User: The target is a helix-turn-helix motif-containing protein from Leuconostoc.

Target sequence: MEIVNRVQHYRKQANLTQEKLAQLAHVSRKTINSLEHGHYTPSLLLALQISKILNLDINVIFSIKE

Starting antibody Fv, numbered sequentially along each chain: VH: QVQLVQSGAEVKKPGASVKVSCKAFGYTLTEGGLHWVRQAPGQGLEWVGWINLKYGITRYAQKFQGRVTMTRDTSISTAYMELSRLRSDDTAVYYCARKPYYSFGGLFSWGQGTMVTVSS VL: DIQMTQSPSSVSASVGDRVTIACQASQYIRNFLNWYQQRPGKAPQLLIYKASYLASGVPSRFSGSGSGTDFTLTINSLQPEDFATYYCQQTLDLTLTFGGGTKLEIK

This is the structural model for those sequences.
């Protein structure tokens, strides 16, 4: 099983840069960039932080690919 | 119980600005999103924009971009929507509505609405 | 933006009737669809979330169904308090969009 994530899509909808999202989530910009390019499966904590920052349900942003 | 109480009705002339307030009772206004939705007389619901109450992030519908500003003052549990350069088709009831973080996308609490009338 | 189309725009019905209201999204939204009830002169209230889950305090005569692009709100055995306007709303995007509404009137 793989995770499909829409972090870049929703970050752009919220008018956030990768740097700003990283700052709010307490991670590096490199971490956000890796996440958005599919090179990084986020921890549960990071996924929940992103969901809180974007005010979207976690299942809107992240889903399991079957 | 979560209650959202909005400021009173406003009558404005074209070209003026209006600032509508939305005060929360029964919880801290520090989590989740606050959405602003308007409804012109006899018409449907139209999303104006959103503010993240914790982080202050805002997003506005394209048609309001450049004319609307959403802010909050967490010390008094109050959010604001300011709409500038008013025109007659901005006449509507303006609602604030809260979307909690764990809401499955729902607007669970609505203010009573603020009628804004724009006429010459 | 994701467009939401409701039908019919209005319906007349009697107390005790069964009514269905349709909502169609312009693109696939999974089950990220909510229904709101707005009584005359009142703010909207959340009725159903995630297409089929009743909000707290909503009577069981209300039900929601559908996924993807086509959704239905059903009201069994209409009561006098159910005469209101109903709106669907997609929640897949940050920018919320509502259907045009369906006004349910007493016959």
């Amino acid at each position: 099983m793989e995770i499909v994530n829409r972090v870049q899509h929703y970050r752009k909808q919220a008018n956030l840069t990768q740097e700003k999202l990283a700052q709010l989530a307490h991670v590096s910009r490199k971490t956000i960039n890796s996440l958005e390019h599919g090179h990084y499966t986020p921890s549960l904590l990071l996924a929940l932080q992103i969901s809180k920052i974007l005010n979207l349900d976690i299942n809107v942003i992240f889903s399991i690919k079957e | 119980q979560v209650q959202l109480v909005q400021s009173g009705a406003e009558v404005k002339k074209p070209g003026a600005s209006v600032k509508v307030s939305c005060k929360a009772f029964g919880y801290t206004l520090t989590e989740g999103g606050l959405h602003w939705v308007r409804q012109a007389p006899g018409q449907g619901l139209e999303w104006v924009g959103w503010i993240n109450l914790k982080y202050g992030i805002t997003r506005y519908a394209q048609k309001f971009q450049g004319r609307v500003t959403m802010t909050r003052d967490t010390s008094i549990s109050t959010a604001y929507m300011e709409l500038s350069r008013l025109r007659s088709d901005d006449t509507a009831v303006y609602y604030c509505a809260r979307k909690p973080y764990y809401s499955f996308g729902g607007l669970f609490s609505w203010g009573q609405g603020t009628m804004v009338t724009v006429s010459s | 933006d994701i467009q939401m189309t409701q039908s019919p725009s209005s319906v007349s019905a009697s107390v005790g009737d069964r009514v269905t209201i349709a909502c169609q999204a312009s693109q696939y939204i999974r089950n990220f669809l909510n229904w709101y009830q707005q009584r005359p002169g009142k703010a909207p209230q959340l009725l159903i979330y995630k297409a089929s889950y009743l909000a707290s305090g909503v009577p069981s005569r209300f039900s929601g169904s559908g996924s993807g692009t086509d959704f239905t709100l059903t009201i069994n055995s209409l009561q006098p308090e159910d005469f209101a306007t109903y709106y669907c709303q997609q929640t897949l995007d940050l920018t919320l969009t509502f259907g045009g509404g369906t006004k349910l009137e007493i016959k």

Advisor: All structures and binding outcomes here are computed, not measured.

User: What happens with VH Lys99 to Asn and VL Leu94 to Val?

Advisor: Predicted binding is about the same, so the start remains the running best. In CDR-H3, Asn99 still hydrogen-bonds to target Asn55 but lacks lysine's packing. In CDR-L3, Val94 keeps hold of target Gln13 and trades Ala14 for Leu56.

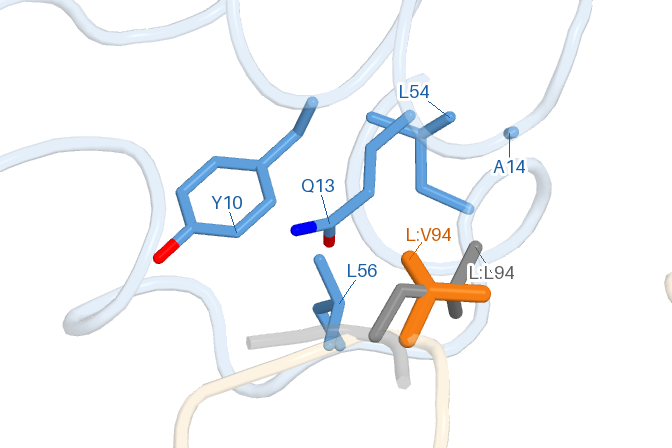
VL Leu94 to Val near target Gln13, Ala14 and Leu56, with the old side chain gray, the new one orange and target residues blue. These views use one predicted model apiece and draw its polar contacts as dashes; the description keeps to bonds found in a majority of the models.

User: And VH Lys54 to Arg with VH Phe104 to Tyr?

Advisor: The model sees little difference, and neither is kept. Arg54 in CDR-H2 still puts a positive charge beside target Lys52. Tyr104 in CDR-H3 gives up phenylalanine's packing and backbone hydrogen bond with target Asp57.

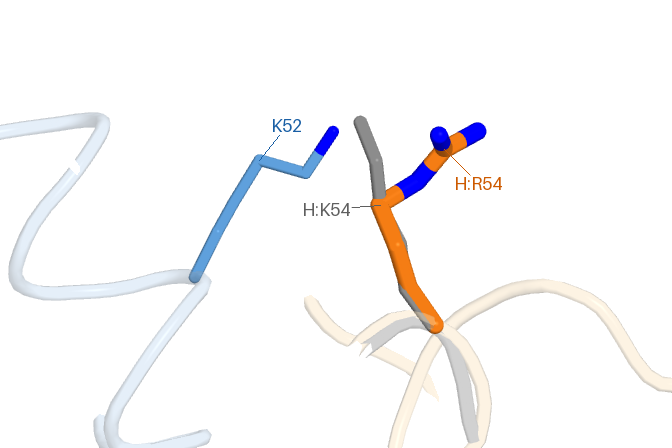
VH Lys54 to Arg beside target Lys52.

User: What about VH Gly32 to His and VL Leu92 to Tyr?

Advisor: This step is computed to be neutral and is set aside. Position 32 in CDR-H1 only grazes target Asn55 either way. Tyr92 in CDR-L3 keeps the backbone bond to target Tyr10 and adds packing and a hydrogen bond with Arg6, while VH Gly33 loses its backbone bond to target Asn55.

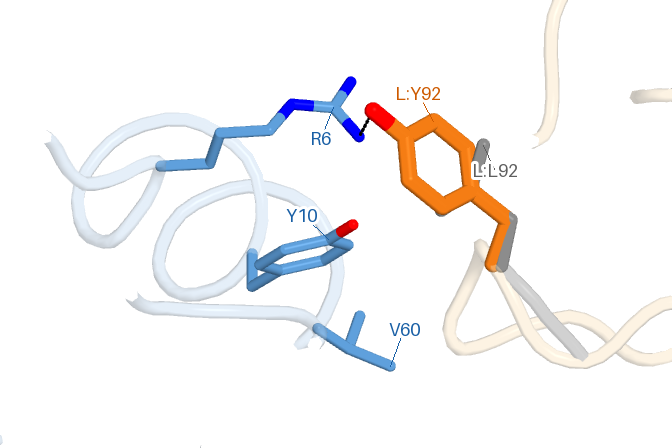
VL Leu92 to Tyr near target Arg6, Tyr10 and Val60.

User: Suppose VL Leu92 to Tyr comes with VH Phe104 to Lys?

Advisor: Predicted binding again holds level, so the start stays. Tyr92 makes the same contacts as in the previous step. Lys104 lets go of target Asp57, which instead forms a salt bridge with VL Lys50 and rests against VL Phe32, perhaps compensating.

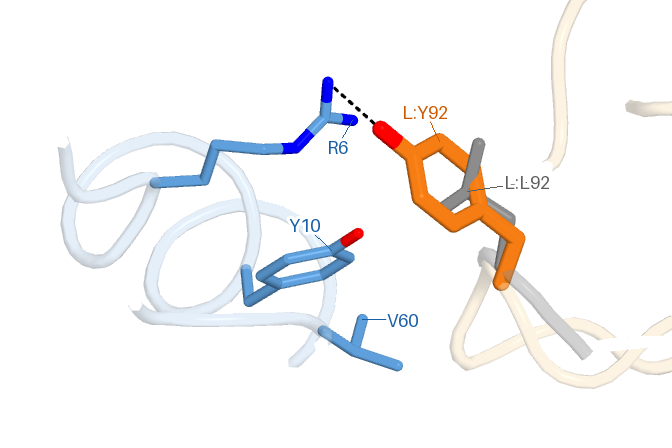
VL Leu92 to Tyr with target Arg6, Tyr10 and Val60.

User: How does VH Tyr101 to Gln fare?

Advisor: It is predicted to bind about as well and is not adopted. This CDR-H3 residue still lies against target Lys52 and adds hydrogen bonds to Ser51 and Asn55. Such bonds may only repay the cost of taking polar groups out of water.

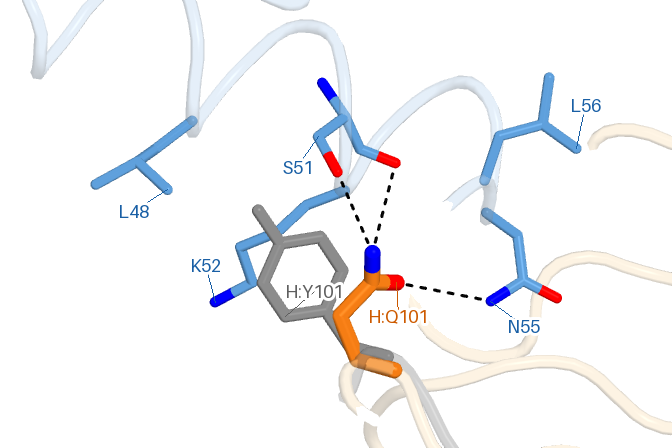
VH Tyr101 to Gln near target Ser51, Lys52 and Asn55.

User: And VH Trp50 to Tyr with VH Pro100 to Thr?

Advisor: The computed result is essentially unchanged, and both are dropped. In CDR-H2, Trp50 covers target Leu54 and Asn55 and hydrogen-bonds to the latter; the smaller tyrosine hardly reaches them. Thr100 in CDR-H3 makes little contact, but the neighboring VH Tyr101 backbone gains bonds to target Asn55 and Asp57, possibly offsetting the loss.

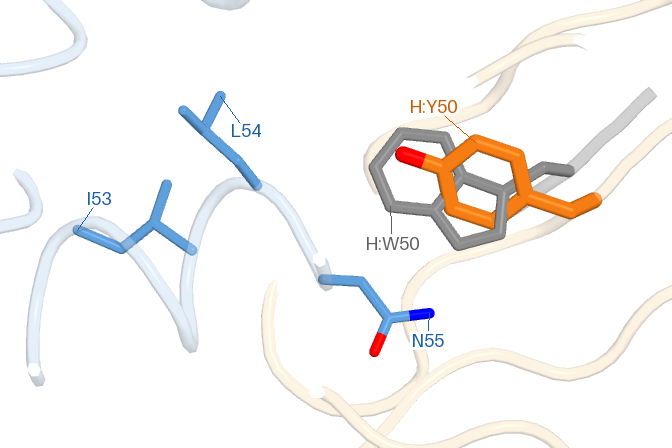
VH Trp50 to Tyr near target Leu54 and Asn55.

User: What of VH Gly32 to His with VH Asn52 to Glu?

Advisor: The pair is predicted to bind worse and is discarded. Asn52 in CDR-H2 hydrogen-bonds to the backbone of target Lys52 and Ile53. Glutamate, longer and lacking the amide donor, loses those bonds, and His32 makes no lasting contact. Since histidine is tolerated in its earlier pairing, Glu52 is the likelier cause, though it is not isolated.

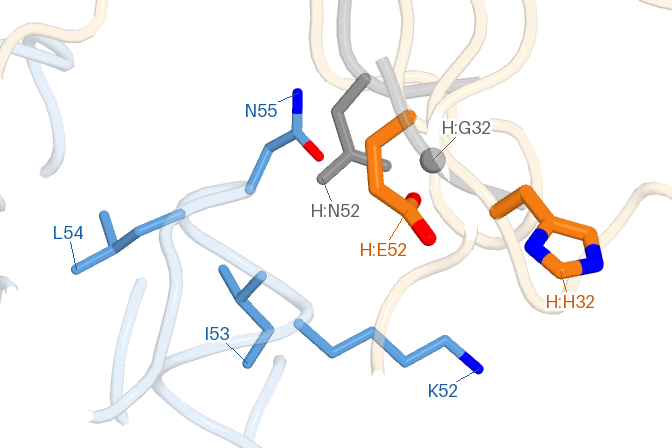
VH Asn52 to Glu and Gly32 to His near target Lys52, Ile53 and Asn55.

User: What about VL Asp93 to Glu and VL Leu94 to Ile?

Advisor: This design is predicted to bind more tightly and becomes the running best. Both CDR-L3 positions keep their hydrogen bonds to target Gln13. The longer Glu93 also reaches target His9 with a hydrogen bond and Arg6 with a salt bridge. Ile94 retains target Ala14 and adds nonpolar contact with Leu56. Elsewhere, the VH Thr58 backbone bonds to target Asn15. Either edit, or both, could be responsible.

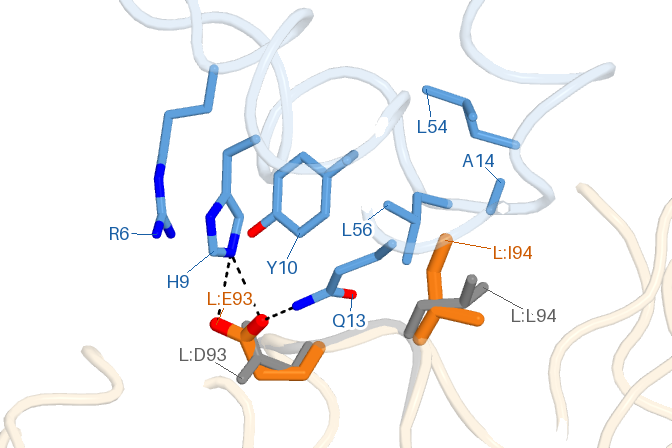
VL Asp93 to Glu and Leu94 to Ile near target Arg6, His9, Gln13 and Leu56.

User: And VH Gly32 to Tyr?

Advisor: It is computed to be unfavorable and is left out. Glycine grazes target Asn55, whereas tyrosine finds no stable partner. VH Gly33 and Trp50 lose their hydrogen bonds to that asparagine, although VH His35 gains one. The large ring may disturb its neighbors.

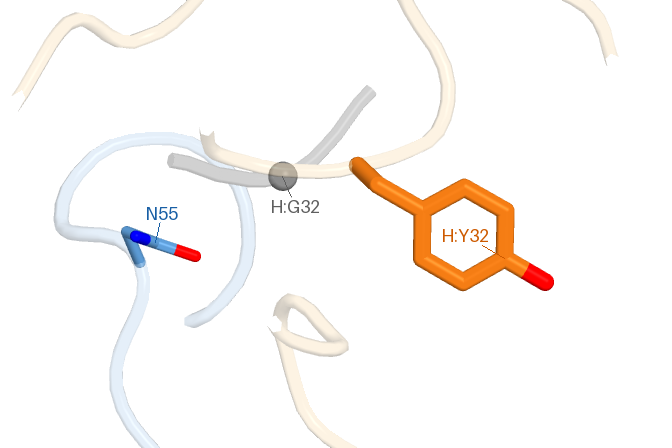
VH Gly32 to Tyr near target Asn55.

User: How about VH Glu31 to Lys with VL Arg30 to Gly?

Advisor: Predicted binding hardly moves, so the running best stands. CDR-H1 loses its salt bridge to target Lys52, and CDR-L1 its bond to the backbone of target Asn59. VH Tyr102 now meets target Lys52, and the like-charge pairing with VH Lys54 disappears, which may balance the losses.

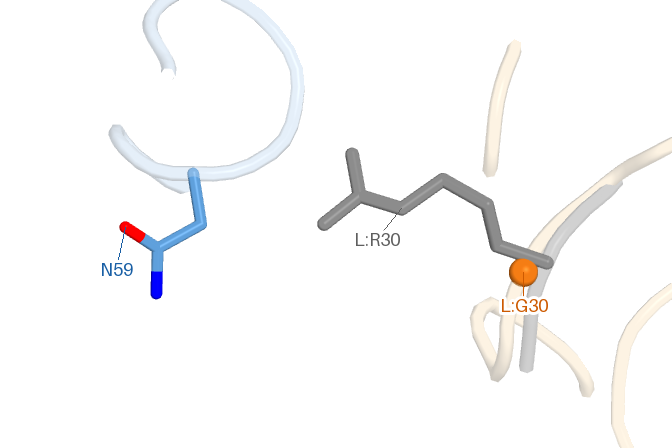
VL Arg30 to Gly near target Asn59.

User: What do VH Gly33 to Leu and VL Ile94 to Asp do?

Advisor: By the model, the design is far less likely to bind, and it is rejected. Beforehand, the Gly33 backbone bonds to target Asn55, and Ile94 sits against target Gln13, Ala14 and Leu56. Afterward, the antibody cannot be placed reliably, so new contacts are unknown. Crowding at 33 and a charge beside nonpolar residues at 94 are both plausible causes.

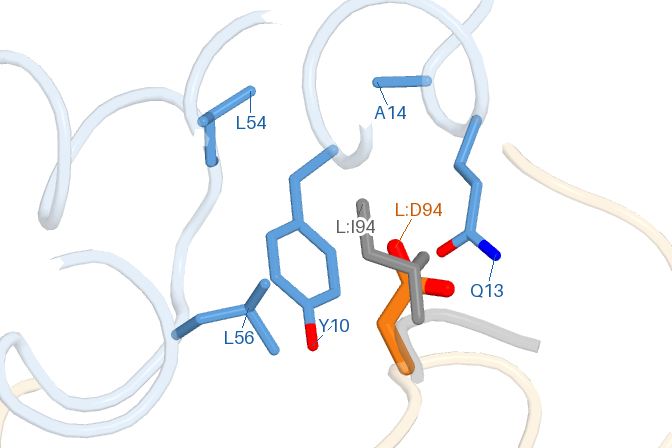
VL Ile94 to Asp with target Gln13, Ala14 and Leu56.

User: And VH Ser103 to Thr with VL Phe32 to Tyr?

Advisor: The step is computed to be favorable, and both edits join the running best. In CDR-L1, Phe32 lies against target Asn59 and Val60. Tyr32 keeps Val60 and now touches and hydrogen-bonds to target Asp57, whose carboxylate suits a hydroxyl donor; VH Phe104 gives up its own bond there. Position 103 in CDR-H3 has little contact before or after, so tyrosine seems the likelier contributor, without proof.

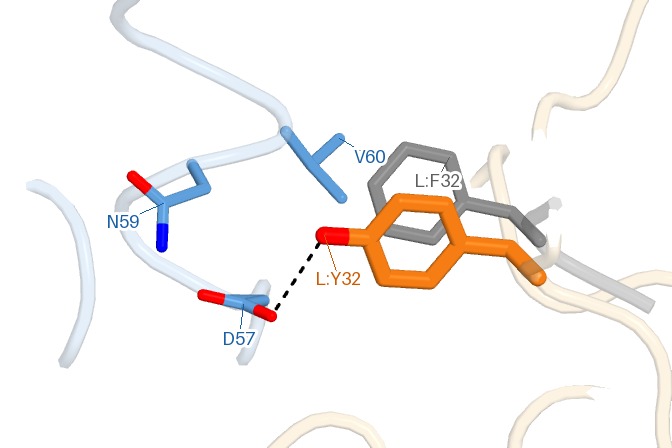
VL Phe32 to Tyr near target Asp57, Asn59 and Val60.

User: What about VH Leu53 to Pro?

Advisor: It is predicted to bind better and is carried forward. Neither residue makes steady contact with the target, so direct interactions do not explain this. Proline may hold CDR-H2 in a useful shape: VH Trp50 regains target Leu54, and VH Lys54 settles against target Lys52. The VH Lys99 backbone also bonds to target Asn55, while VH Glu31 loses its salt bridge.

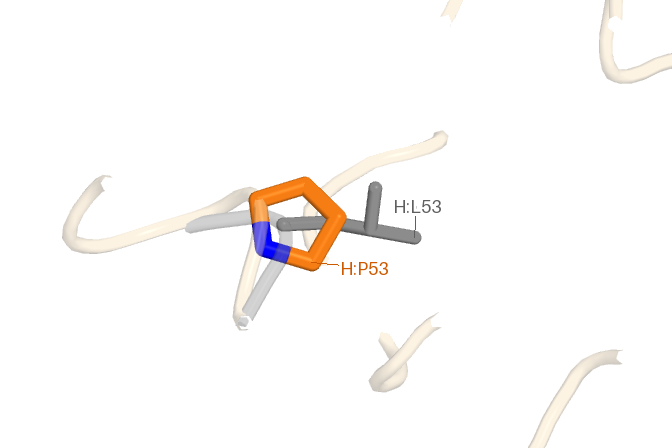
VH Leu53 to Pro, with no target residue close enough to draw.

User: And VL Glu93 to Arg with VL Ile94 to Tyr?

Advisor: This pair is predicted to bind much more weakly, and neither stays. Arg93 loses the hydrogen bonds to target His9 and Gln13 and brings positive charge toward the region of target Arg6. Tyr94 keeps its backbone bond and its contact with target Leu56, but no longer nestles against Gln13 and Ala14. Charge reversal and poor fit may both contribute.

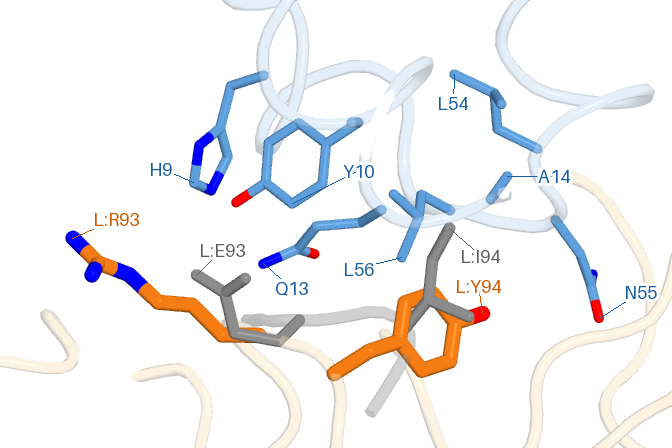
VL Glu93 to Arg and Ile94 to Tyr near target His9, Gln13, Ala14 and Leu56.

User: How does VH Gly33 to Asn do?

Advisor: It is computed to be strongly unfavorable and is dropped. Where glycine now only brushes target Asn55, the new CDR-H1 side chain presses against it. VH Trp50 loses its hydrogen bond there, along with its packing against target Ala14 and Leu54. This suggests there is no room for a side chain, consistent with the Leu33 step.

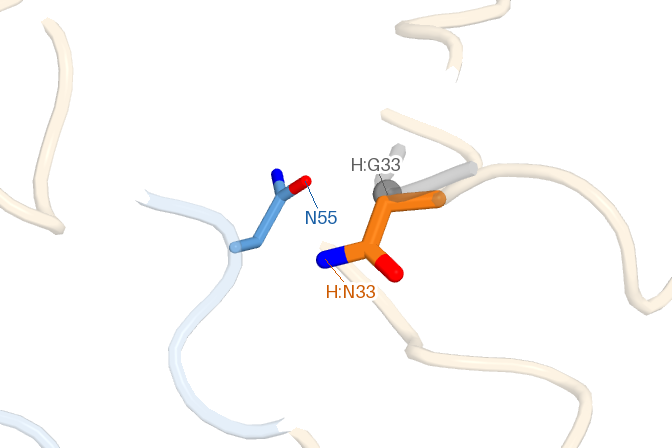
VH Gly33 to Asn beside target Asn55.

User: What of VH Tyr55 to Thr with VH Tyr102 to Glu?

Advisor: The model makes binding far less likely, so the running best stands. Tyr55 in CDR-H2 spans target Leu24, Lys52 and Ile53, while threonine reaches only Leu24. Tyr102 in CDR-H3 covers target Leu48, Ser51 and Lys52, and glutamate holds none of them. Lost aromatic packing probably explains the drop.

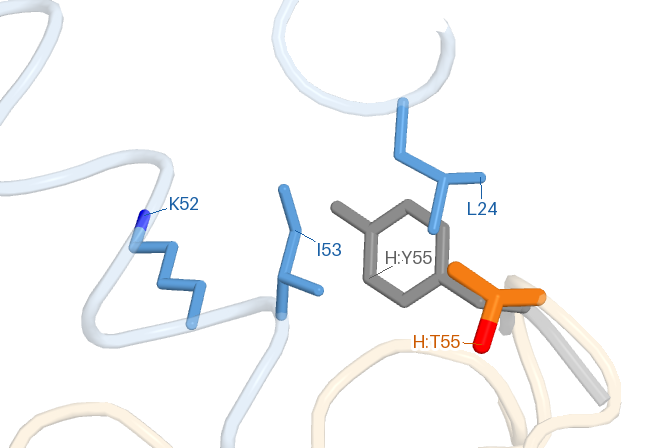
VH Tyr55 to Thr near target Leu24, Lys52 and Ile53.

User: And VH Tyr55 to Val alone?

Advisor: It is predicted to bind worse and is not kept. Like threonine, valine retains only target Leu24, so being nonpolar seems insufficient without the ring's reach. The milder drop hints that VH Tyr102 matters too, though the substitutions at 55 differ.

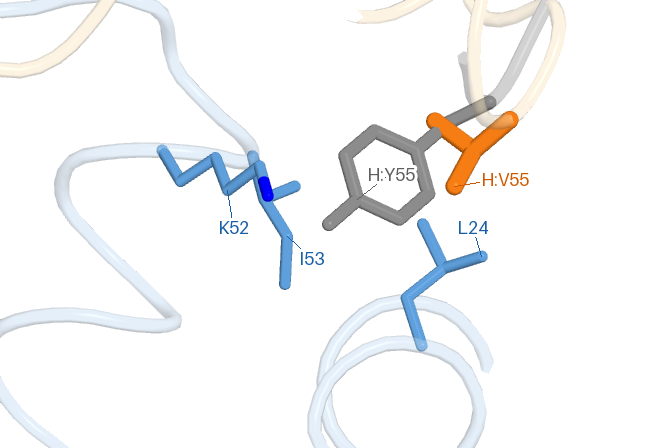
VH Tyr55 to Val near target Leu24, Lys52 and Ile53.

User: Which design is best overall?

Advisor: The one carrying VH Leu53 to Pro and Ser103 to Thr, with VL Phe32 to Tyr, Asp93 to Glu and Leu94 to Ile. It is predicted to bind far better than the start, with a confidently modelled interface.

Its sequence: VH: QVQLVQSGAEVKKPGASVKVSCKAFGYTLTEGGLHWVRQAPGQGLEWVGWINPKYGITRYAQKFQGRVTMTRDTSISTAYMELSRLRSDDTAVYYCARKPYYTFGGLFSWGQGTMVTVSS VL: DIQMTQSPSSVSASVGDRVTIACQASQYIRNYLNWYQQRPGKAPQLLIYKASYLASGVPSRFSGSGSGTDFTLTINSLQPEDFATYYCQQTLEITLTFGGGTKLEIK

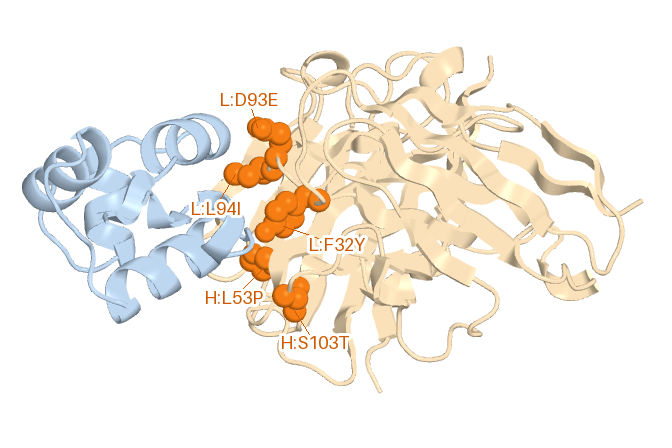
The whole final complex, with the target pale blue, the binder pale orange and side chains that differ from the start as orange spheres.

User: What does this target want from a binder?

Advisor: On VL, the predictions favor a long acidic residue at 93 for target His9 and Gln13, paired with a branched nonpolar one at 94 for Ala14 and Leu56. They probably also favor a hydrogen-bonding ring at VL 32 for target Asp57 and Val60.

On VH, they favor aromatics at 55 and probably 102, covering the surface around target Lys52, and a loop-shaping proline at 53. An amide at VH 52 appears to suit the target backbone. Glycines at VH 32 and 33 seem to leave room for target Asn55 to meet VH Trp50 and Lys99.

They disfavor a side chain at VH 33, tyrosine at VH 32 and short residues at VH 55. Paired edits also warn against glutamate at VH 52 or 102, arginine at VL 93, and aspartate or tyrosine at VL 94. Extra hydrogen bonds alone do not guarantee better predicted binding.